Changes to a nanobody against an Actinomycetes polyketide cyclase / dehydrase and lipid transport protein

The target was a polyketide cyclase / dehydrase and lipid transport protein from Actinomycetes, possibly one domain of it: MERPPWVRSVSPPRRVWVQVRRLLRPGVDDYGPRNSAALRVEPEVPGMLHEWIQREEGGWLGMVTVQLVSADEQWSLTVTIPVPAHLIRRRGMTRRDRLRDERRTHG

The starting nanobody, numbered sequentially rather than by an antibody scheme, was: QLQLVESGGGLVQAGGSLRLSCTASGSVAIMGWFRQGPGKEREFVAYILVDTGTTYYADSVKGRFTISRDNAKNTLYLQMNSLKSEDTAVYYCAADYFSRGELLDVWGKGTRVTVSS

This is the structural model for those sequences.
């Protein structure tokens, strides 16, 4: 299968944090009464990064599987969404990665 | 806790085929296969996104292995064709799932695949 250079897989998927509150910011007039049965938008959620897809303007979008949960936690939505690269950061470090980072810091 | 039950491993001649199965006890977001050959580190084989059905493969198995999922049975399959001695390994089912705002993983016990010449 031909994969264009503007679509790049991340295999195996990489664990990330996604800044969903910045991604899903309401419009100026989109506020109303609180509804605990509605979707809660946390500042960040964990996710799995699977692909990078390039935008027409250049920049990259990460395709990240996340779970969004209602404020009362009675329902959830698991989705793969495009996220601008600046709203994605790595999560988790192995013991080896921590030891490597300590070496760089001291040396 | 979510459980994974694997089956389908065995001894097969080079060029042959084998199908692995893995059933999850609850909702998962991603399921996949990893393998560990003799004297080697565990390596990625394939995975599937449960919601979209999108699949990803390691280069070493593309065109020979097919990952698929039966959503009704919550069961993951790995169809392995044109098997080579290099495919000899313990194959592990793995899943990623969300629980209480956490992204967690779980691994099966593994199933041994031996490819003889």
């Amino acid at each position: 299968m031909e994969r264009p250079p503007w679509v790049r897989s991340v295999s195996p998927p990489r664990r990330v944090w996604v800044q969903v509150r910045r991604l899903l910011r309401p419009g100026v007039d989109d506020y109303g009464p609180r509804n605990s049965a509605a979707l809660r938008v946390e500042p960040e959620v964990p996710g799995m990064l699977h692909e990078w897809i390039q935008r027409e303007e250049g920049g990259w979008l990460g395709m990240v599987t996340v779970q969004l949960v209602s404020a009362d936690e009675q329902w959830s939505l698991t989705v793969t969404i495009p996220v601008p690269a600046h709203l994605i950061r790595r999560r988790g470090m192995t013991r080896r990665d921590r030891l490597r980072d300590e070496r760089r810091t001291h040396g | 806790q979510l459980q994974l039950v694997e089956s389908g491993g065995g001894l097969v001649q080079a060029g042959g085929s084998l199908r692995l199965s893995c059933t999850a006890s609850g909702s998962v977001a991603i399921m996949g296969w990893f393998r560990q050959g003799p004297g080697k580190e565990r390596e990625f084989v394939a995975y599937i996104l449960v919601d979209t059905g999108t699949t990803y493969y390691a280069d070493s198995v593309k065109g020979r292995f097919t990952i698929s999922r039966d959503n009704a049975k919550n069961t993951l399959y790995l169809q392995m064709n044109s098997l080579k001695s290099e495919d000899t390994a313990v194959y592990y089912c793995a899943a990623d799932y969300f629980s209480r705002g956490e992204l967690l993983d779980v691994w099966g016990k593994g199933t041994r695949v031996t490819v003889s010449s």

The structures were modeled, so every effect on binding should be read as predicted rather than measured.

The first design changed the starting baseline by Y47L, and its predicted affinity was far lower. The binder's tyrosine had lain against target S11, P12 and P13 and hydrogen-bonded to the backbone of V10. With leucine, no reliable complex emerged. Prolines sit well against flat aromatic rings, and a shorter, branched side chain probably could not supply that surface.

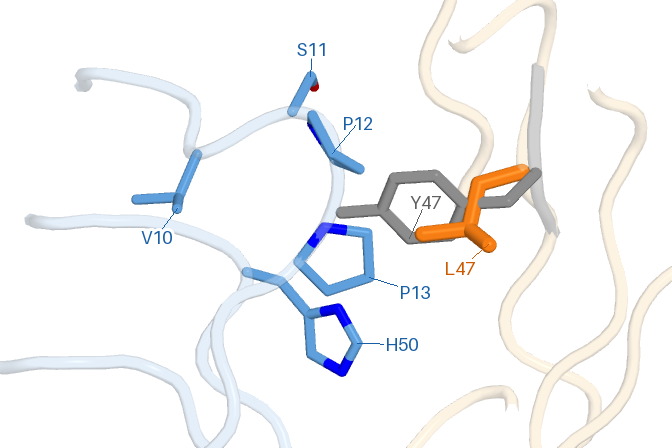
Y47L overlaid on the earlier pose, with the old side chain in gray, the new one in orange, and target V10 to P13 and H50 in blue. Dashes in these pictures mark polar contacts in a single prediction; some don't hold up in repeat predictions, and the text doesn't count them.

I30N was strongly disfavored by the calculation. The isoleucine had rested on target M48, whereas the asparagine variant could not be placed with confidence. A polar amide was presumably a poor partner for the greasy methionine side chain.

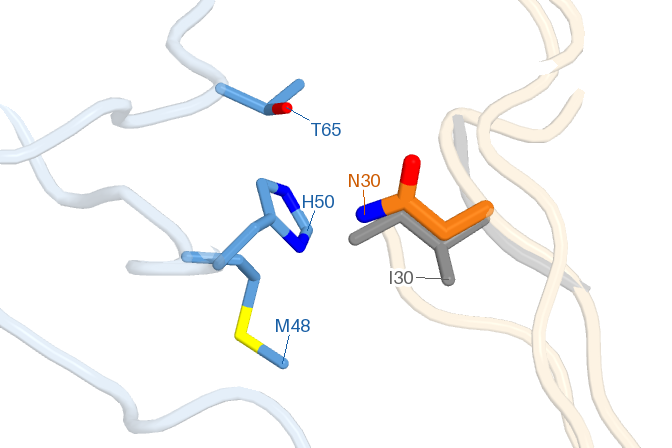
I30N overlaid on the earlier pose, with target M48, H50 and T65.

L104W underperformed in silico. The leucine had only grazed target R15, yet the binding mode became uncertain with tryptophan. The large ring may have lacked room, but so light a contact did not explain the loss.

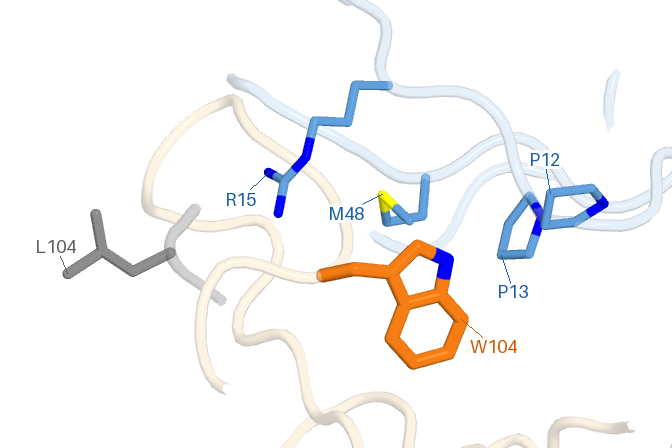
L104W overlaid on the earlier pose, with target P12, P13, R15 and M48.

With A29S, the nanobody was expected to be a much weaker binder. The alanine had just brushed target T65 and T78, and the serine variant found no convincing position. The contacts left it unclear why one added hydroxyl cost so much.

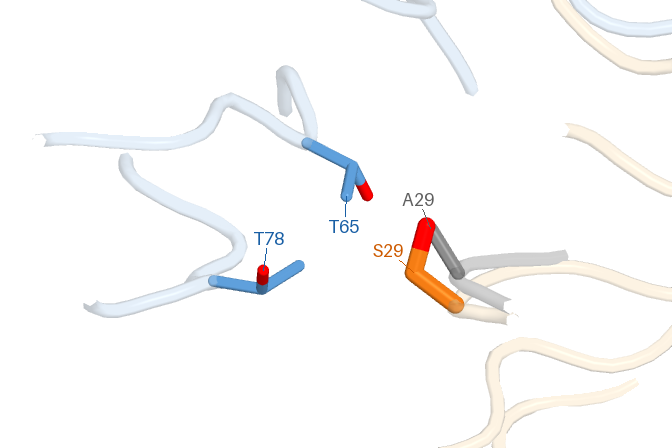
A29S overlaid on the earlier pose, with target T65 and T78.

Y56Q left predicted affinity about the same and was not kept. Tyrosine had leaned on target S9 and H50, while glutamine made a hydrogen bond to S9. The new polar contact may have roughly repaid the lost ring packing.

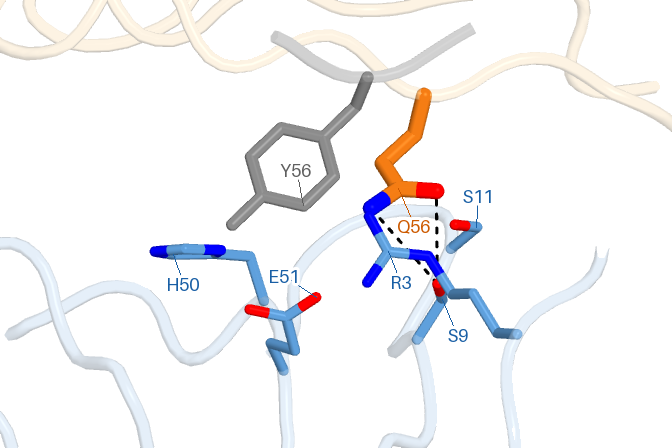
Y56Q with target R3, S9, S11, H50 and E51.

The calculation disfavored D96E. The aspartate had formed a salt bridge with target R15 and touched M48, but glutamate gave no dependable pose. Since the charge was unchanged, the difference probably lay in how the longer, more flexible acid fitted the site.

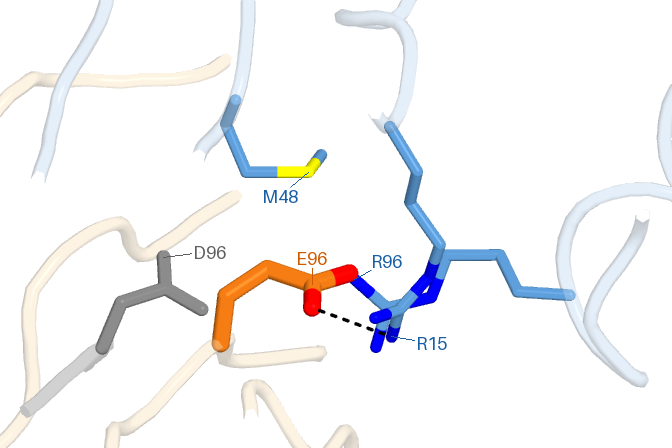
Binder change D96E with the target's R15, M48 and R96.

Predicted affinity was lower with Y47E. In place of tyrosine's contacts along target V10 to P13, glutamate formed salt bridges with target R96 and R100, and the nanobody shifted. Binder F44 left target S11 and P12, while binder F34 and R42 met target R100 and L99, respectively. The new charge pairs apparently did not make up for the aromatic grip on the proline loop.

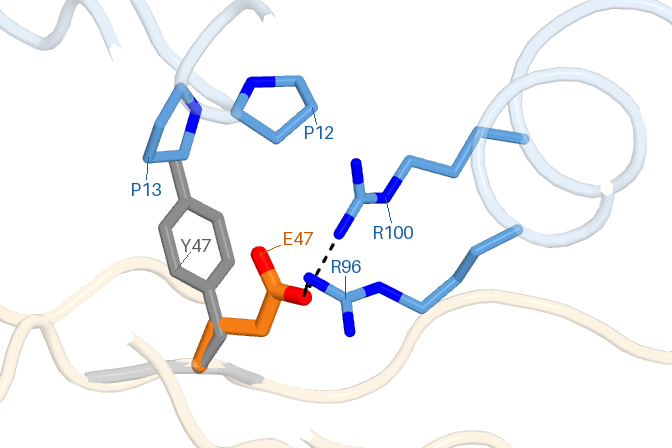
Y47E with the old binder overlaid on the new pose, beside target P12, P13, R96 and R100.

L49D underperformed badly in silico. Leucine had packed against target H50, and with aspartate the complex was no longer well defined. Burying a carboxylate carries a steep desolvation cost, which suggested that this position needed a nonpolar side chain.

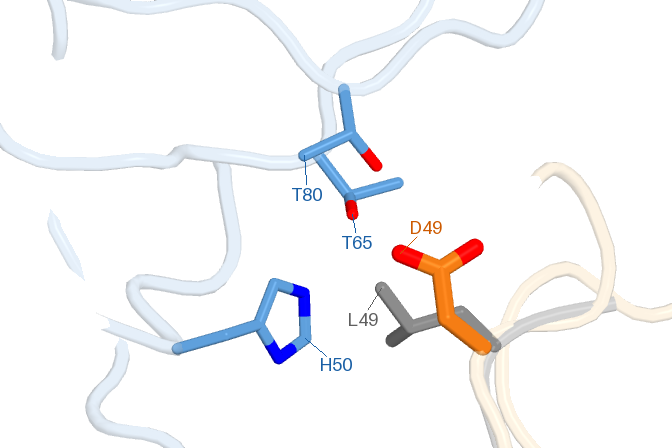
L49D overlaid on the earlier pose, with target H50, T65 and T80.

T54R was favored by the calculation and became the baseline. Threonine had made no consistent contact, whereas the longer arginine reached target E51 to form a salt bridge. Binder Y56 also gained a hydrogen bond to E51. These additions seemed to outweigh any repulsion from the nearby positive charge of target R3.

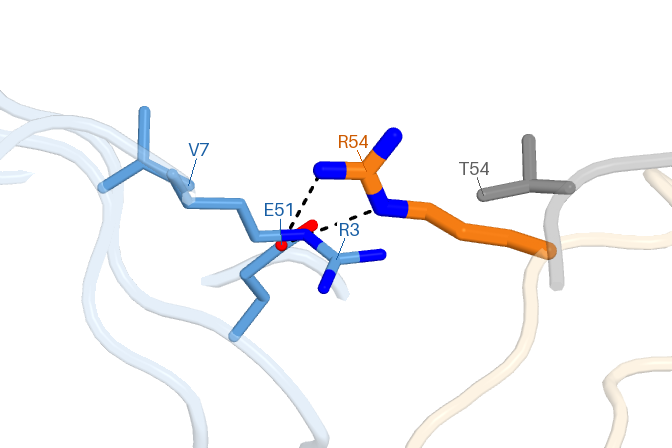
T54R with target R3, V7 and E51.

Adding G101F to that baseline made little difference in silico, so the glycine stayed. It had barely reached target P46, while phenylalanine lay against target V69 and E73. Extra packing there brought no evident benefit, perhaps because it was offset by losing glycine's backbone freedom.

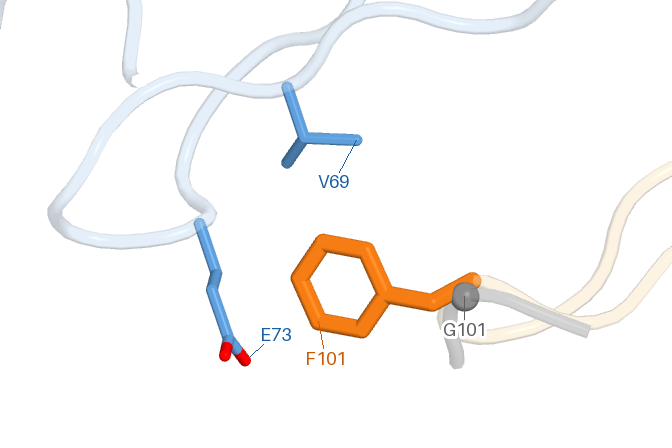
G101F with target V69 and E73.

The Y47F design was expected to bind about as well as the baseline and was not adopted. Phenylalanine lost the hydrogen bond to the target's V10 backbone, but retained the packing with S11, P13 and H50 and also touched P12. This pointed to the ring, more than the hydroxyl, as the useful part of the tyrosine.

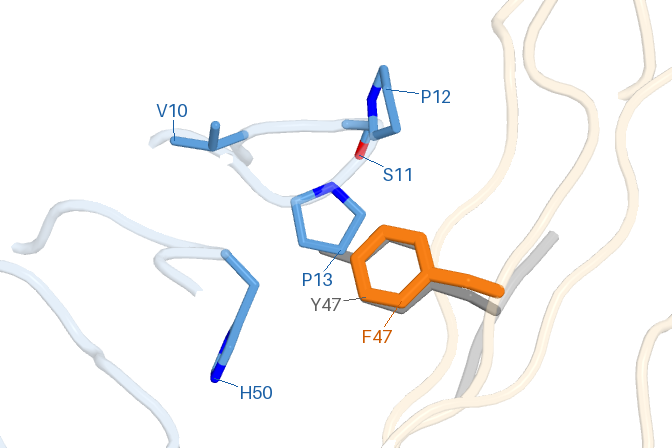
Y47F with target V10 to P13 and H50.

Y56R lowered predicted affinity. In this baseline, the tyrosine contacted target R3, S9, H50 and E51, with hydrogen bonds to the last two. Arginine exchanged that network for a salt bridge to E51 and brought another positive charge close to R3, apparently a poor trade. New contacts elsewhere, with target R96 and L99, did not rescue the design.

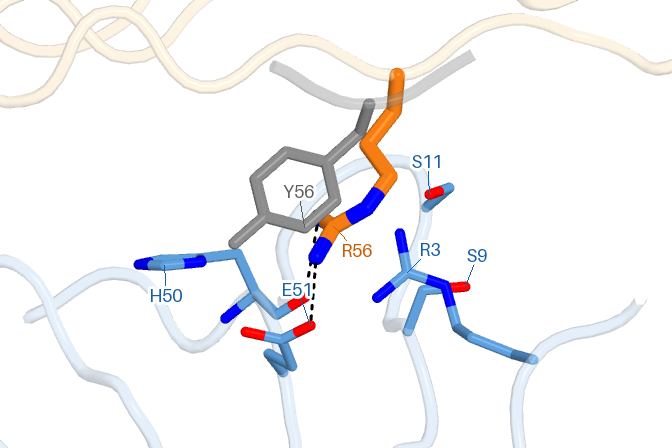
Y56R with target R3, S9, S11, H50 and E51.

Y47L, now made alongside R54, was heavily disfavored by the calculation. Tyrosine had engaged target V10, S11, P13 and H50, and leucine again left the nanobody without a credible placement. The added salt bridge did not appear to relieve the need for the ring.

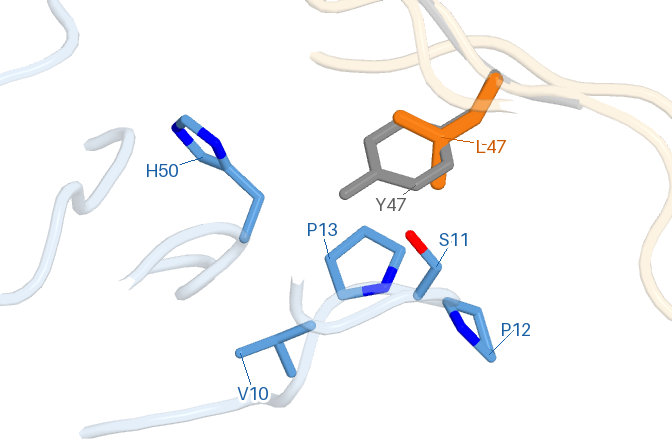
Y47L overlaid on the earlier pose, with target V10 to P13 and H50.

R54E gave a design expected to be a far weaker binder. Reversing the charge created a salt bridge with target R3 but set an acid beside target E51. The pose moved, and binder Y56 lost its hydrogen bonds to target H50 and E51, along with its packing against E51. Of the two target charges, E51 therefore looked the more valuable partner, possibly because pairing with it also kept the neighboring tyrosine in place.

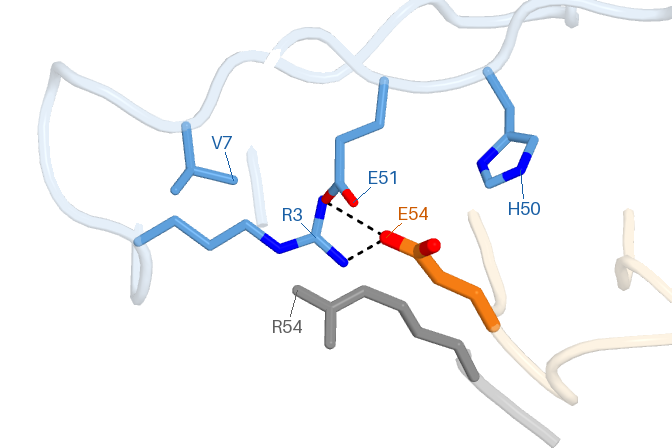
R54E with target R3, V7, H50 and E51.

In silico, Y47W underperformed the baseline. Of tyrosine's target partners V10, S11, P13 and H50, tryptophan retained only P13. The nanobody was displaced, and binder Y56 lost its hydrogen bond to target E51. Being aromatic was evidently not enough, and the double ring was probably too bulky to seat in the same way.

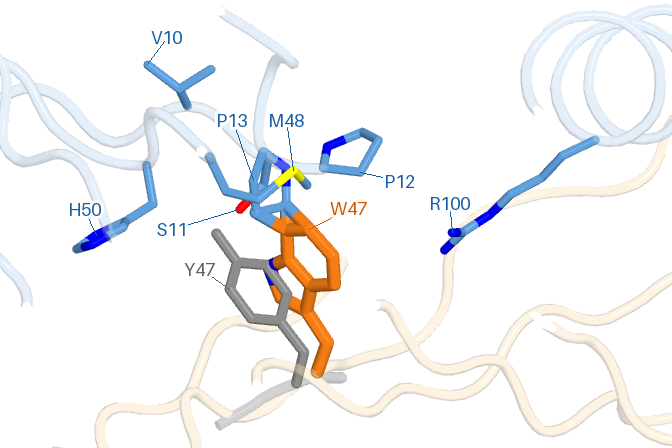
Y47W with target V10 to P13, M48, H50 and R100.

For Y47V, predicted affinity was much lower. No trustworthy arrangement replaced the tyrosine's contacts with the target's proline loop and H50. Valine was likely too short to span them, consistent with a site that suited a single six-membered ring.

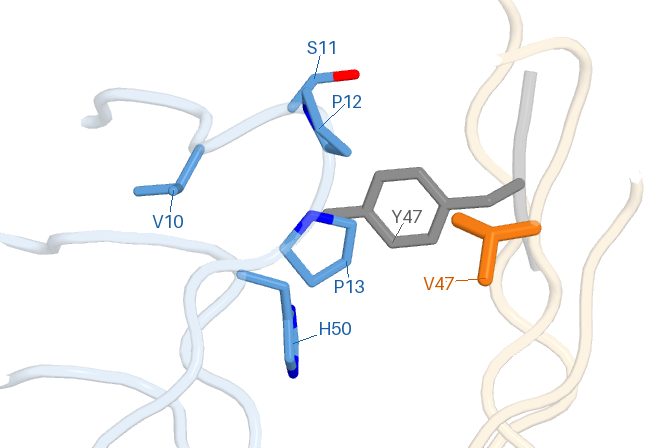
Y47V overlaid on the earlier pose, with target V10 to P13 and H50.

D96W outperformed the baseline by a wide margin in silico and was carried forward with T54R. Tryptophan gave up aspartate's salt bridge to target R15, kept the contact with M48 and added packing against P13. Binder Y47 also gained a hydrogen bond to the backbone of target H50. Covering the nonpolar proline and methionine with a broad indole was probably worth more than the charge pair.

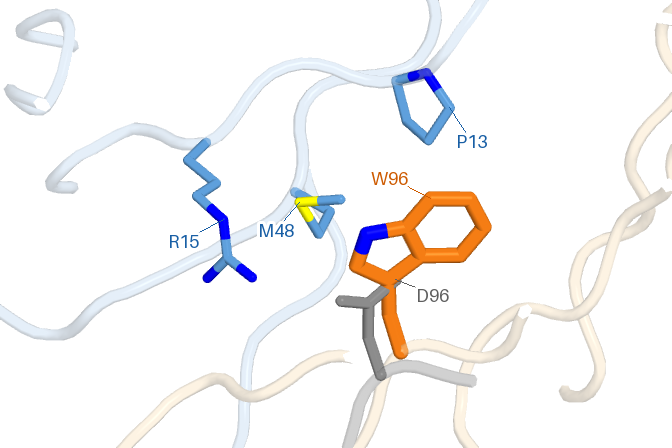
D96W with target P13, R15 and M48.

With L49V added, predicted affinity was higher, and the change was kept. Valine touched target H50 just as leucine had, and the new contacts arose nearby, between binder D51 and target V79 and between binder T52 and target T80. The smaller side chain may have let that binder loop settle closer to the target strand while keeping the position nonpolar.

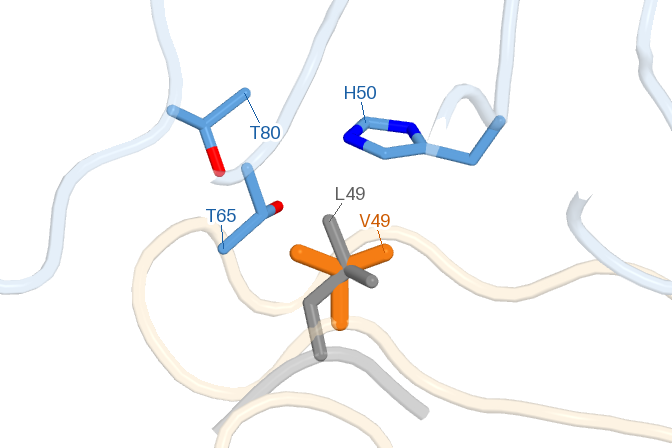
L49V with target H50, T65 and T80.

The best design overall was L49V+T54R+D96W, which had a confidently modeled interface and was expected to be a much stronger binder than the starting nanobody. Its sequence was: QLQLVESGGGLVQAGGSLRLSCTASGSVAIMGWFRQGPGKEREFVAYIVVDTGRTYYADSVKGRFTISRDNAKNTLYLQMNSLKSEDTAVYYCAAWYFSRGELLDVWGKGTRVTVSS

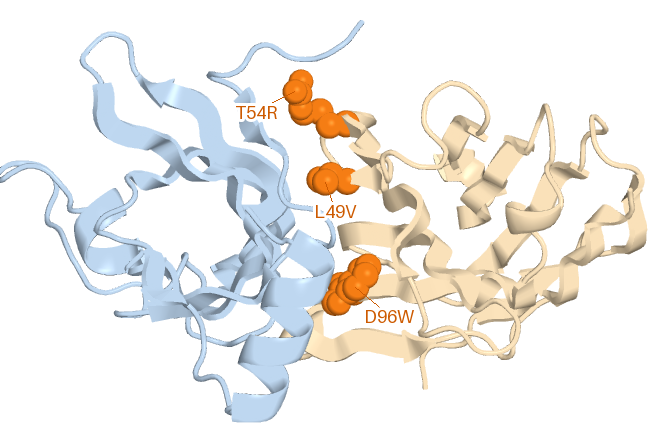
The whole final complex, with the target in pale blue, the binder in pale orange and the side chains that differ from the start as orange spheres.

Taken together, the predictions favored a binder that covered the target's V10 to P13 loop and the adjacent strand residues M48 and H50 with closely fitted nonpolar side chains. On the binder, that meant tyrosine or phenylalanine at 47, tryptophan at 96, isoleucine at 30 and a compact valine at 49. Beside this patch, they favored arginine at 54 paired with target E51, and tyrosine at 56 bonded to target H50 and E51, although glutamine had been tolerated there in the starting design. In the final model, binder F98 also lay across target T65 to Q67 and T78, binder L103 met target R15 and P46 to M48, and binder D51 hydrogen-bonded to target T80, but those binder positions were never varied.

The predictions argued against asparagine at binder position 30, an acid at 49 or 54, glutamate at 96, arginine at 56, and aliphatic, acidic or oversized replacements for the ring at 47. They also favored leaving the binder's lightly engaged A29 and L104 alone. A new salt bridge was no guarantee of higher predicted affinity, and it was favored only where the surrounding aromatic contacts were preserved.